# Fitting a nanobody to a greasy helix with charged edges

How does a binder cover an oily surface bordered by charges? Burying hydrophobic side chains is favorable, but stripping water from a charged group is costly unless it finds a partner. Our target, a Paracoccaceae protein of the polyketide cyclase / dehydrase and lipid transport family, poses this problem with a helical stretch rich in leucine and methionine, flanked by mostly basic residues.

Target sequence: MKFSTKEDIEAPIEDAFALFVDFDQFERSALRRGGQVRRTDSLKSKGVGMSWDAGFKFRGKARKVSAELIAYDPNDGYEMDVQSSDLNAIATLELMSLSKSRTRATLSVELKPKSLSGRLMIQTMRLGKSRLDKRYRIKASDFARIIERQHKSNVKAQAPL

Starting nanobody: QVQLQESGGGLVQPGGSLRLSCAASGFTFDNPIMVWVRQAPEKGLEWVSTILDLFDLTYYKDSVKGRFTVSRDNAKNTLYLQMNSLKPEDAAQYYCATVYKDDGNEYIYRGQGTQVTVSS

Structure prediction before any mutation:
């Protein structure tokens, strides 16, 4: 089951990509939300094989996911493999320059079942996919606006007083 | 012991309302998916509603959409089905069900059901 949307971002492609791959910031955000996140690789730089274990409490139970960067093309995009007990997700970022100051991000997620519960979830979700597509677009738009806002903040911090 | 128990069924007139409950015991109510199914005489099981807790989503069979509302209360280990504007076609034995992992295996748990009767 696949979700995909396009978001236009008021930033040069290099600056947009740098913010999309600011994994340290995403780790800090997860920790502020009460989660646990830990690197599970020993790589010195960003690239394929970067990986994380993440834990959080959801409805009174410890939940675990793992993530691995499986494709990494600077300024073009990346692919992330996210594993849970019932579902696997492949998250894809694709960037295209629209101008010197504008970037189009294609944000995609493909869900695959890993269990009987996962199959039931996917089958049920198909009954209301249009509602899920709408929620996905809203969440992706919110994320794109966060990226854009951070870029504007960075540019302002560099401006002469 | 792992158990699901439905309650709240009964006899109502067309257009009436009932609220079904499904109480879980012997396991924590933490599974990502809970369903309501029903069975009328001489028919197979029919899916009615699903709650996907992971995404905070609810789904309904088209014939009950707008009339039925599924919800859960994790603190009480209870699933609910609010049924409004009941029709004769809704008369059935209603069951709650889930898939639960125990020691690496997946099991289907379903209660004994509760009878809903709609008669003029």
């Amino acid at each position: 089951m696949k979700f995909s949307t396009k978001e236009d971002i008021e930033a040069p492609i290099e600056d947009a990509f740098a913010l999309f791959v600011d994994f340290d910031q995403f780790e800090r955000s997860a920790l502020r939300r009460g989660g646990q996140v830990r690197r599970t690789d020993s790589l010195k730089s960003k690239g394929v094989g970067m990986s994380w274990d993440a834990g959080f409490k959801f409805r009174g139970k410890a939940r675990k996911v793992s993530a691995e960067l499986i494709a990494y093309d600077p300024n073009d995009g990346y692919e992330m493999d996210v594993q849970s007990s019932d579902l696997n997700a492949i998250a894809t970022l694709e960037l295209m320059s629209l101008s010197k100051s504008r970037t189009r991000a294609t944000l995609s997620v493909e869900l695959k079942p890993k269990s009987l519960s996962g199959r039931l979830m996917i089958q049920t979700m198909r009954l209301g996919k249009s509602r899920l597509d709408k929620r996905y677009r809203i969440k992706a738009s919110d994320f794109a606006r966060i990226i854009e806002r951070q870029h504007k903040s960075n540019v302002k911090a560099q401006a002469p007083l | 012991q792992v158990q699901l128990q439905e309650s709240g069924g009964g006899l109502v007139q067309p257009g009436g309302s009932l609220r079904l409950s499904c109480a879980a015991s012997g396991f924590t109510f933490d599974n990502p998916i809970m369903v309501w199914v029903r069975q009328a005489p001489e028919k197979g099981l029919e899916w009615v509603s699903t709650i996907l807790d992971l995404f905070d989503l609810t789904y309904y069979k088209d014939s009950v959409k707008g009339r039925f509302t599924v919800s859960r209360d994790n603190a009480k280990n209870t699933l609910y089905l609010q049924m409004n504007s009941l029709k004769p076609e809704d008369a059935a034995q209603y069951y709650c069900a889930t898939v639960y992992k125990d020691d690496g295996n997946e099991y289907i748990y379903r209660g004994q059901g509760t009878q809903v009767t709609v008669s003029s």

All structures and binding effects here come from computation, with none measured at the bench. Residues are numbered sequentially along each chain, without an antibody numbering scheme. Each round mutates the nanobody and is compared with the baseline, the best design so far.

## CDR3 and its neighboring loops

Round 1. What do D30->S in CDR1, D53->E in CDR2 and K101->R in CDR3 do together?

Prediction: The trio is expected to reduce affinity. In the baseline, D30 rests against target K61, D53 grazes target F58 and R59, and K101 forms a salt bridge with target D86. The variant cannot be placed reliably, so the cause is unclear.

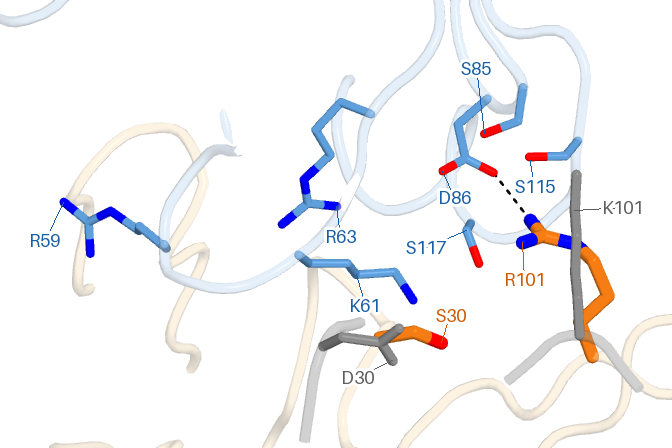
K101->R and D30->S near target D86 and K61, with old side chains gray, new ones orange and target residues blue. The close-ups each come from a single predicted structure, whose polar contacts are dashed; the description keeps to bonds found in a majority of the models.

Round 2. How about D53->Y and F55->Y in CDR2, with E106->L in CDR3?

Prediction: This set is predicted to impair binding severely. Baseline F55 nestles against target L87 and M125, while E106 hydrogen-bonds to the backbone of target L116 and S117. Leucine's side chain cannot make those bonds, one possible cost among several.

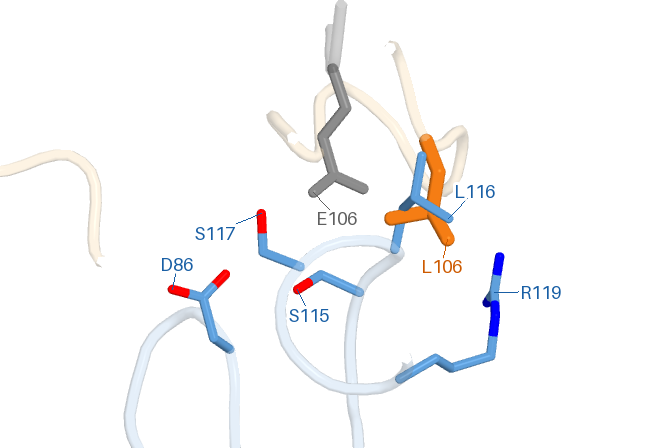
E106->L overlaid on the baseline pose, near target S115, L116 and S117.

Round 3. What does V99->Q in CDR3 do alone?

Prediction: It is expected to reduce affinity sharply. V99 sits against target L116, and the variant has no dependable pose. A longer, polar side chain probably suits this hydrophobic contact poorly.

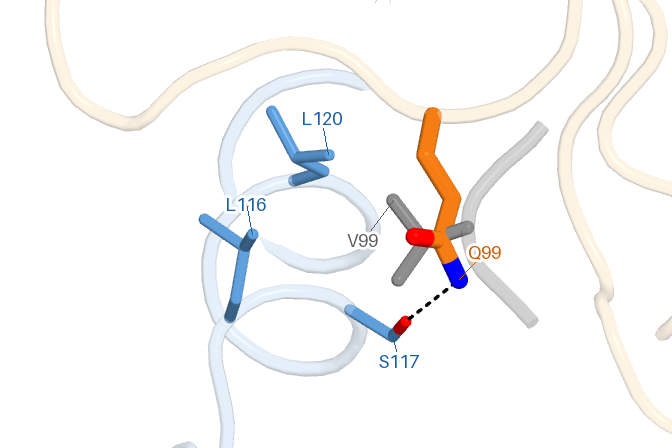
V99->Q beside target L116, S117 and L120.

Round 4. What if D53->E and L57->W in CDR2 accompany E106->D?

Prediction: Together they are predicted to impair binding greatly. Baseline L57 lies against target L132 and R135. Tryptophan may crowd that spot, or the shorter aspartate at binder position 106 may fall short of the target backbone.

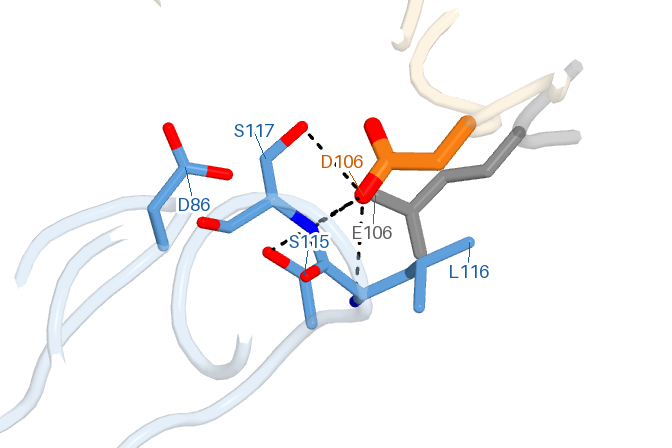
E106->D with target D86, L116 and S117.

Round 5. How do L54->Y and Y59->Q in CDR2 fare with E106->H?

Prediction: The combination is expected to reduce affinity. L54 only brushes target F58, whereas Y59 covers target T124 and G128. Losing that cover or E106's hydrogen bonds could matter, but the new contacts are uncertain.

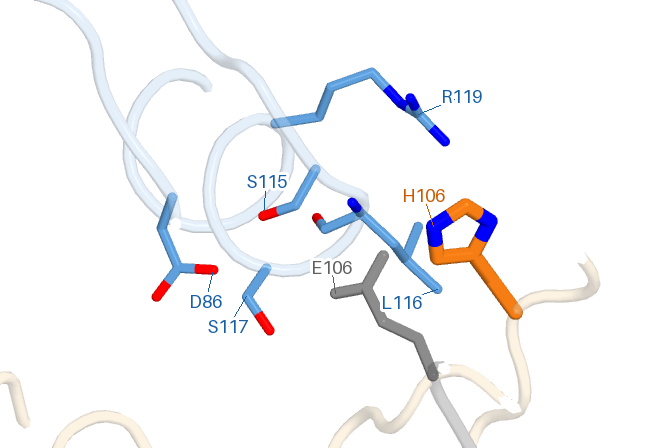
E106->H overlaid on the baseline pose, near target D86, L116 and S117.

## CDR1 and the middle of the helix

Round 6. What follows from P32->T and I33->K in CDR1, plus Y59->N?

Prediction: These mutations are predicted to impair binding heavily. P32 and I33 both touch target M121, and I33 also meets target L120. A charge beside this greasy patch may be costly, though lysine is not tested alone.

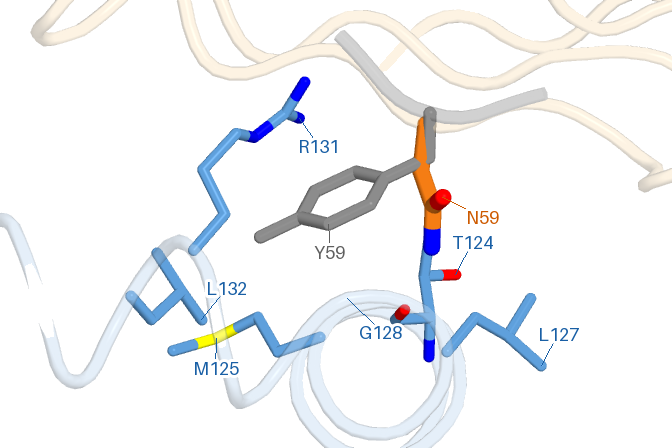
Y59->N overlaid on the baseline pose, near target T124, L127 and G128.

Round 7. And D30->Y, I33->M and K101->N?

Prediction: They are expected to reduce affinity substantially. The original residues contact target K61, the L120/M121 patch and D86, respectively. With no trustworthy pose, the contacts cannot single out a cause.

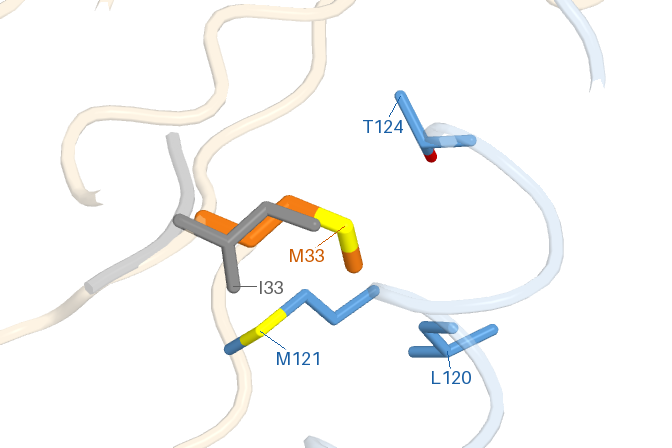
I33->M beside target L120, M121 and T124.

Round 8. What happens with P32->I, D53->Y and K101->R?

Prediction: Binding is predicted to stay about the same, so the baseline stands. I32 retains the contact with target M121, and R101 keeps the salt bridge to target D86 but loses a hydrogen bond to target S85. Y53 adds packing and a backbone hydrogen bond with target R59. Gains and losses may cancel.

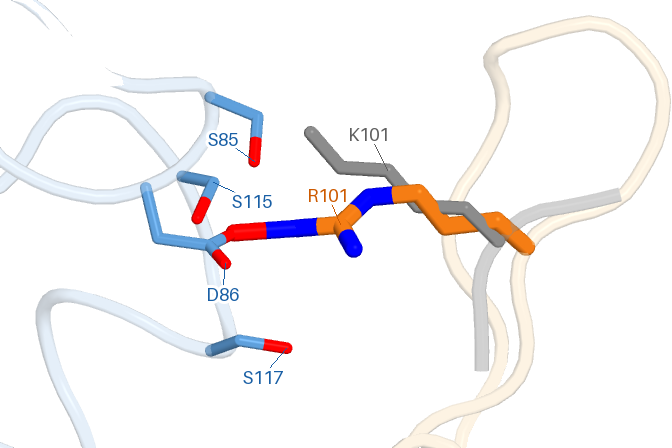
K101->R near target S85 and D86.

Round 9. Where do P32->H, F55->Q and E106->N lead?

Prediction: The set is expected to reduce affinity steeply. Two nonpolar residues that meet target M121, L87 and M125 turn polar, and the glutamate bonded to the target backbone is gone. Any of these could contribute.

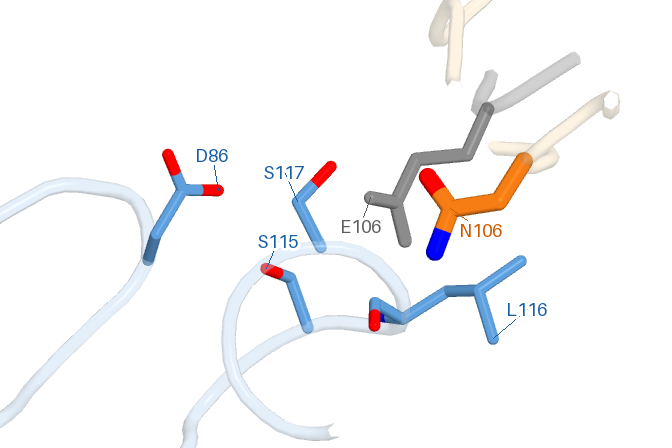
E106->N overlaid on the baseline pose, near target S115, L116 and S117.

## CDR2 and the basic rim

Round 10. What about P32->T with L54->F and D56->N in CDR2?

Prediction: This variant is predicted to impair binding strongly. Baseline L54 and D56 only skim the target, at F58 and at R59 and R135. Disturbing P32's contact with target M121 is a possible cause, but no reliable pose confirms it.

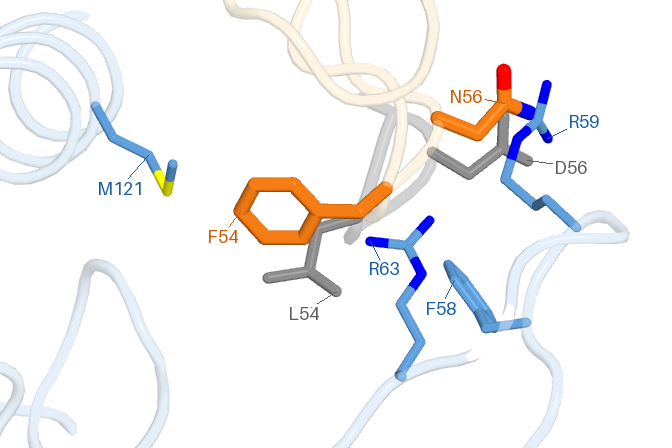
L54->F and D56->N near target F58, R59 and R63.

Round 11. What does L54->D do alone?

Prediction: It is expected to enhance affinity, and it joins the baseline. Where leucine hardly reaches target F58, aspartate forms salt bridges with target K61 and R63. Binder D56 also gains a backbone hydrogen bond to target R135. The likely benefit is trading an underused hydrophobic group for a charge that complements the rim.

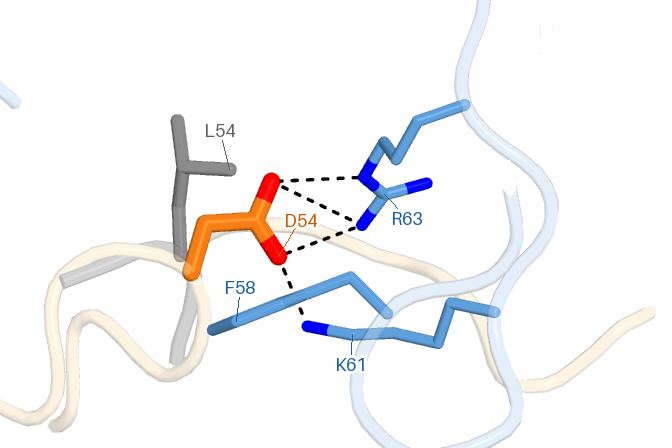
L54->D with target F58, K61 and R63.

Round 12. How does CDR2 respond to L52->P, D56->E and L57->Y?

Prediction: The three are predicted to impair binding severely. In the new baseline, L52 contacts target M121, T124 and M125, D56 pairs with target R59, and L57 meets target L132 and R135. Proline might distort the loop, or the larger side chains might fit poorly.

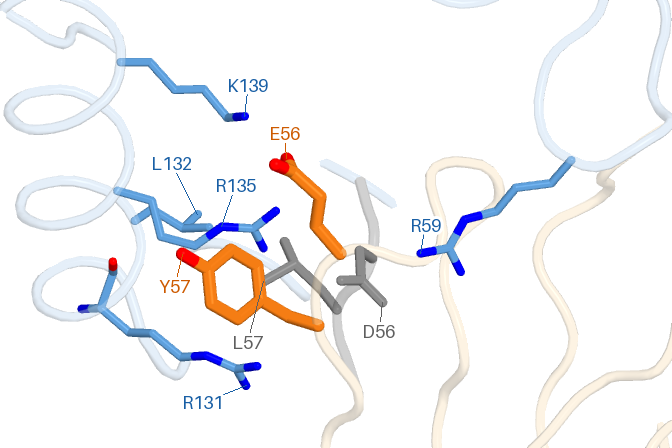
L57->Y and D56->E overlaid on the baseline pose, near target R59, L132 and R135.

Round 13. And D56->N by itself?

Prediction: Affinity is expected to remain similar, and D56 stays. Asparagine replaces the salt bridge to target R59 with a hydrogen bond and loses the backbone bond to target R135. Charge therefore seems dispensable here, suggesting that round 10's loss involves its other mutations.

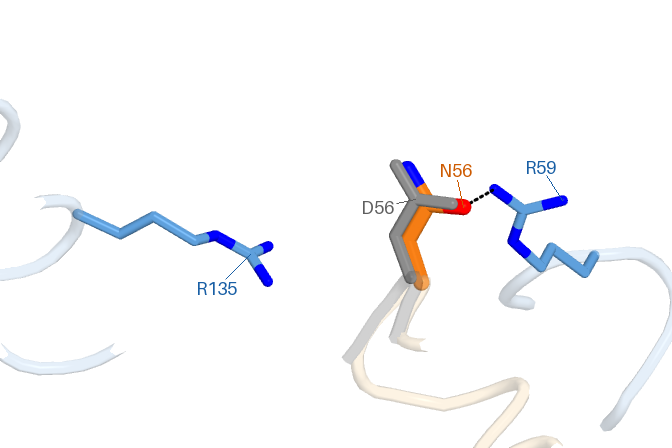
D56->N beside target R59 and R135.

## The helix face around target T124

Round 14. What comes of I33->Q, Y59->V and K101->T, one in each CDR?

Prediction: This combination is predicted to improve binding greatly, and all three enter the baseline. Q33 still touches target L120 and M121 and adds a hydrogen bond to target T124. V59 keeps tyrosine's current contacts with target T124 and L127 but gives up M125. T101 loses the salt bridge to target D86 and finds no lasting partner.

Nearby, binder F55 reaches target L111, binder L57 shifts from target L132 to T124 and G128, and binder E106 loses its bond to the target S117 side chain. The smaller valine may let CDR2 settle differently while glutamine satisfies a hydroxyl amid the grease, but no mutation can be credited separately.

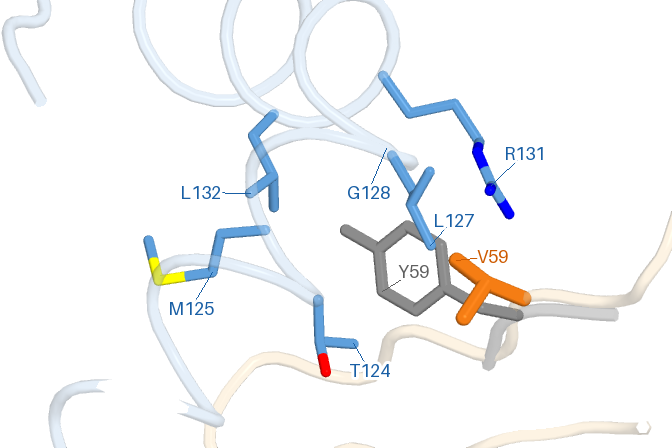
Y59->V near target T124, M125 and L127.

Round 15. What do F29->Y in CDR1 and T50->E and F55->Y in CDR2 bring?

Prediction: They are expected to reduce affinity sharply, leaving the baseline unchanged. F29 scarcely meets target K61, but T50 rests on target T124, and F55 sits among target L87, L111, M121 and M125. Burying a new charge or hydroxyl could explain the loss.

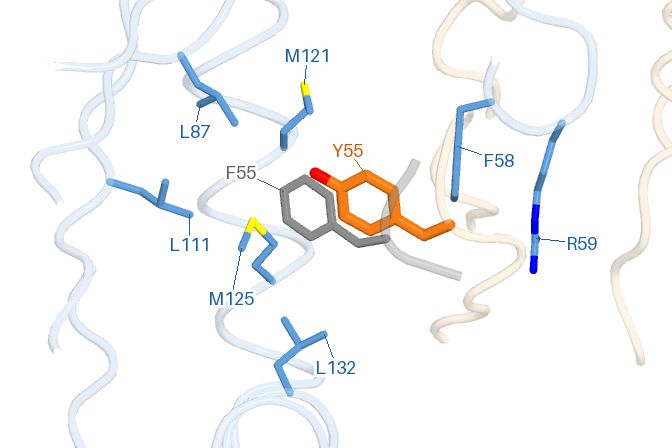
F55->Y overlaid on the baseline pose, among target L87, L111, M121 and M125.

## The whole interface

The best design comes from round 14 and carries I33->Q, L54->D, Y59->V and K101->T. Together these are predicted to improve binding greatly over the start, with a confidently modelled interface.

Final sequence: QVQLQESGGGLVQPGGSLRLSCAASGFTFDNPQMVWVRQAPEKGLEWVSTILDDFDLTVYKDSVKGRFTVSRDNAKNTLYLQMNSLKPEDAAQYYCATVYTDDGNEYIYRGQGTQVTVSS

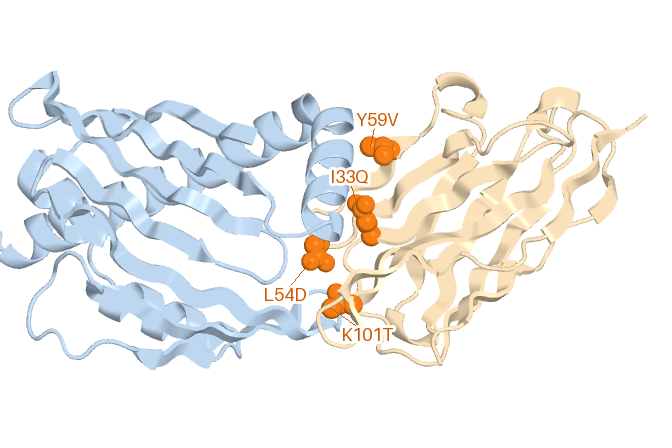
The final complex, with the target pale blue, the binder pale orange and side chains that differ from the start as orange spheres.

The predictions favor a hydrophobic center, with binder P32, L52, F55, L57 and V59 covering the target helix and V99 against target L116. Polar groups fit where they have partners: Q33 bonds to target T124, and E106 to the backbone of target L116 and S117. At the rim, the predictions favor an acid at binder position 54, facing target K61 and R63. Positions 53 and 56 tolerate some neutral replacements, and position 101 need not form a salt bridge.

The clearest thing to avoid is polar glutamine at binder position 99. Replacing F55 or E106, or putting small or mid-sized polar residues at 32 or 59, also consistently accompanies weaker predicted binding, although that evidence comes only from combined mutations.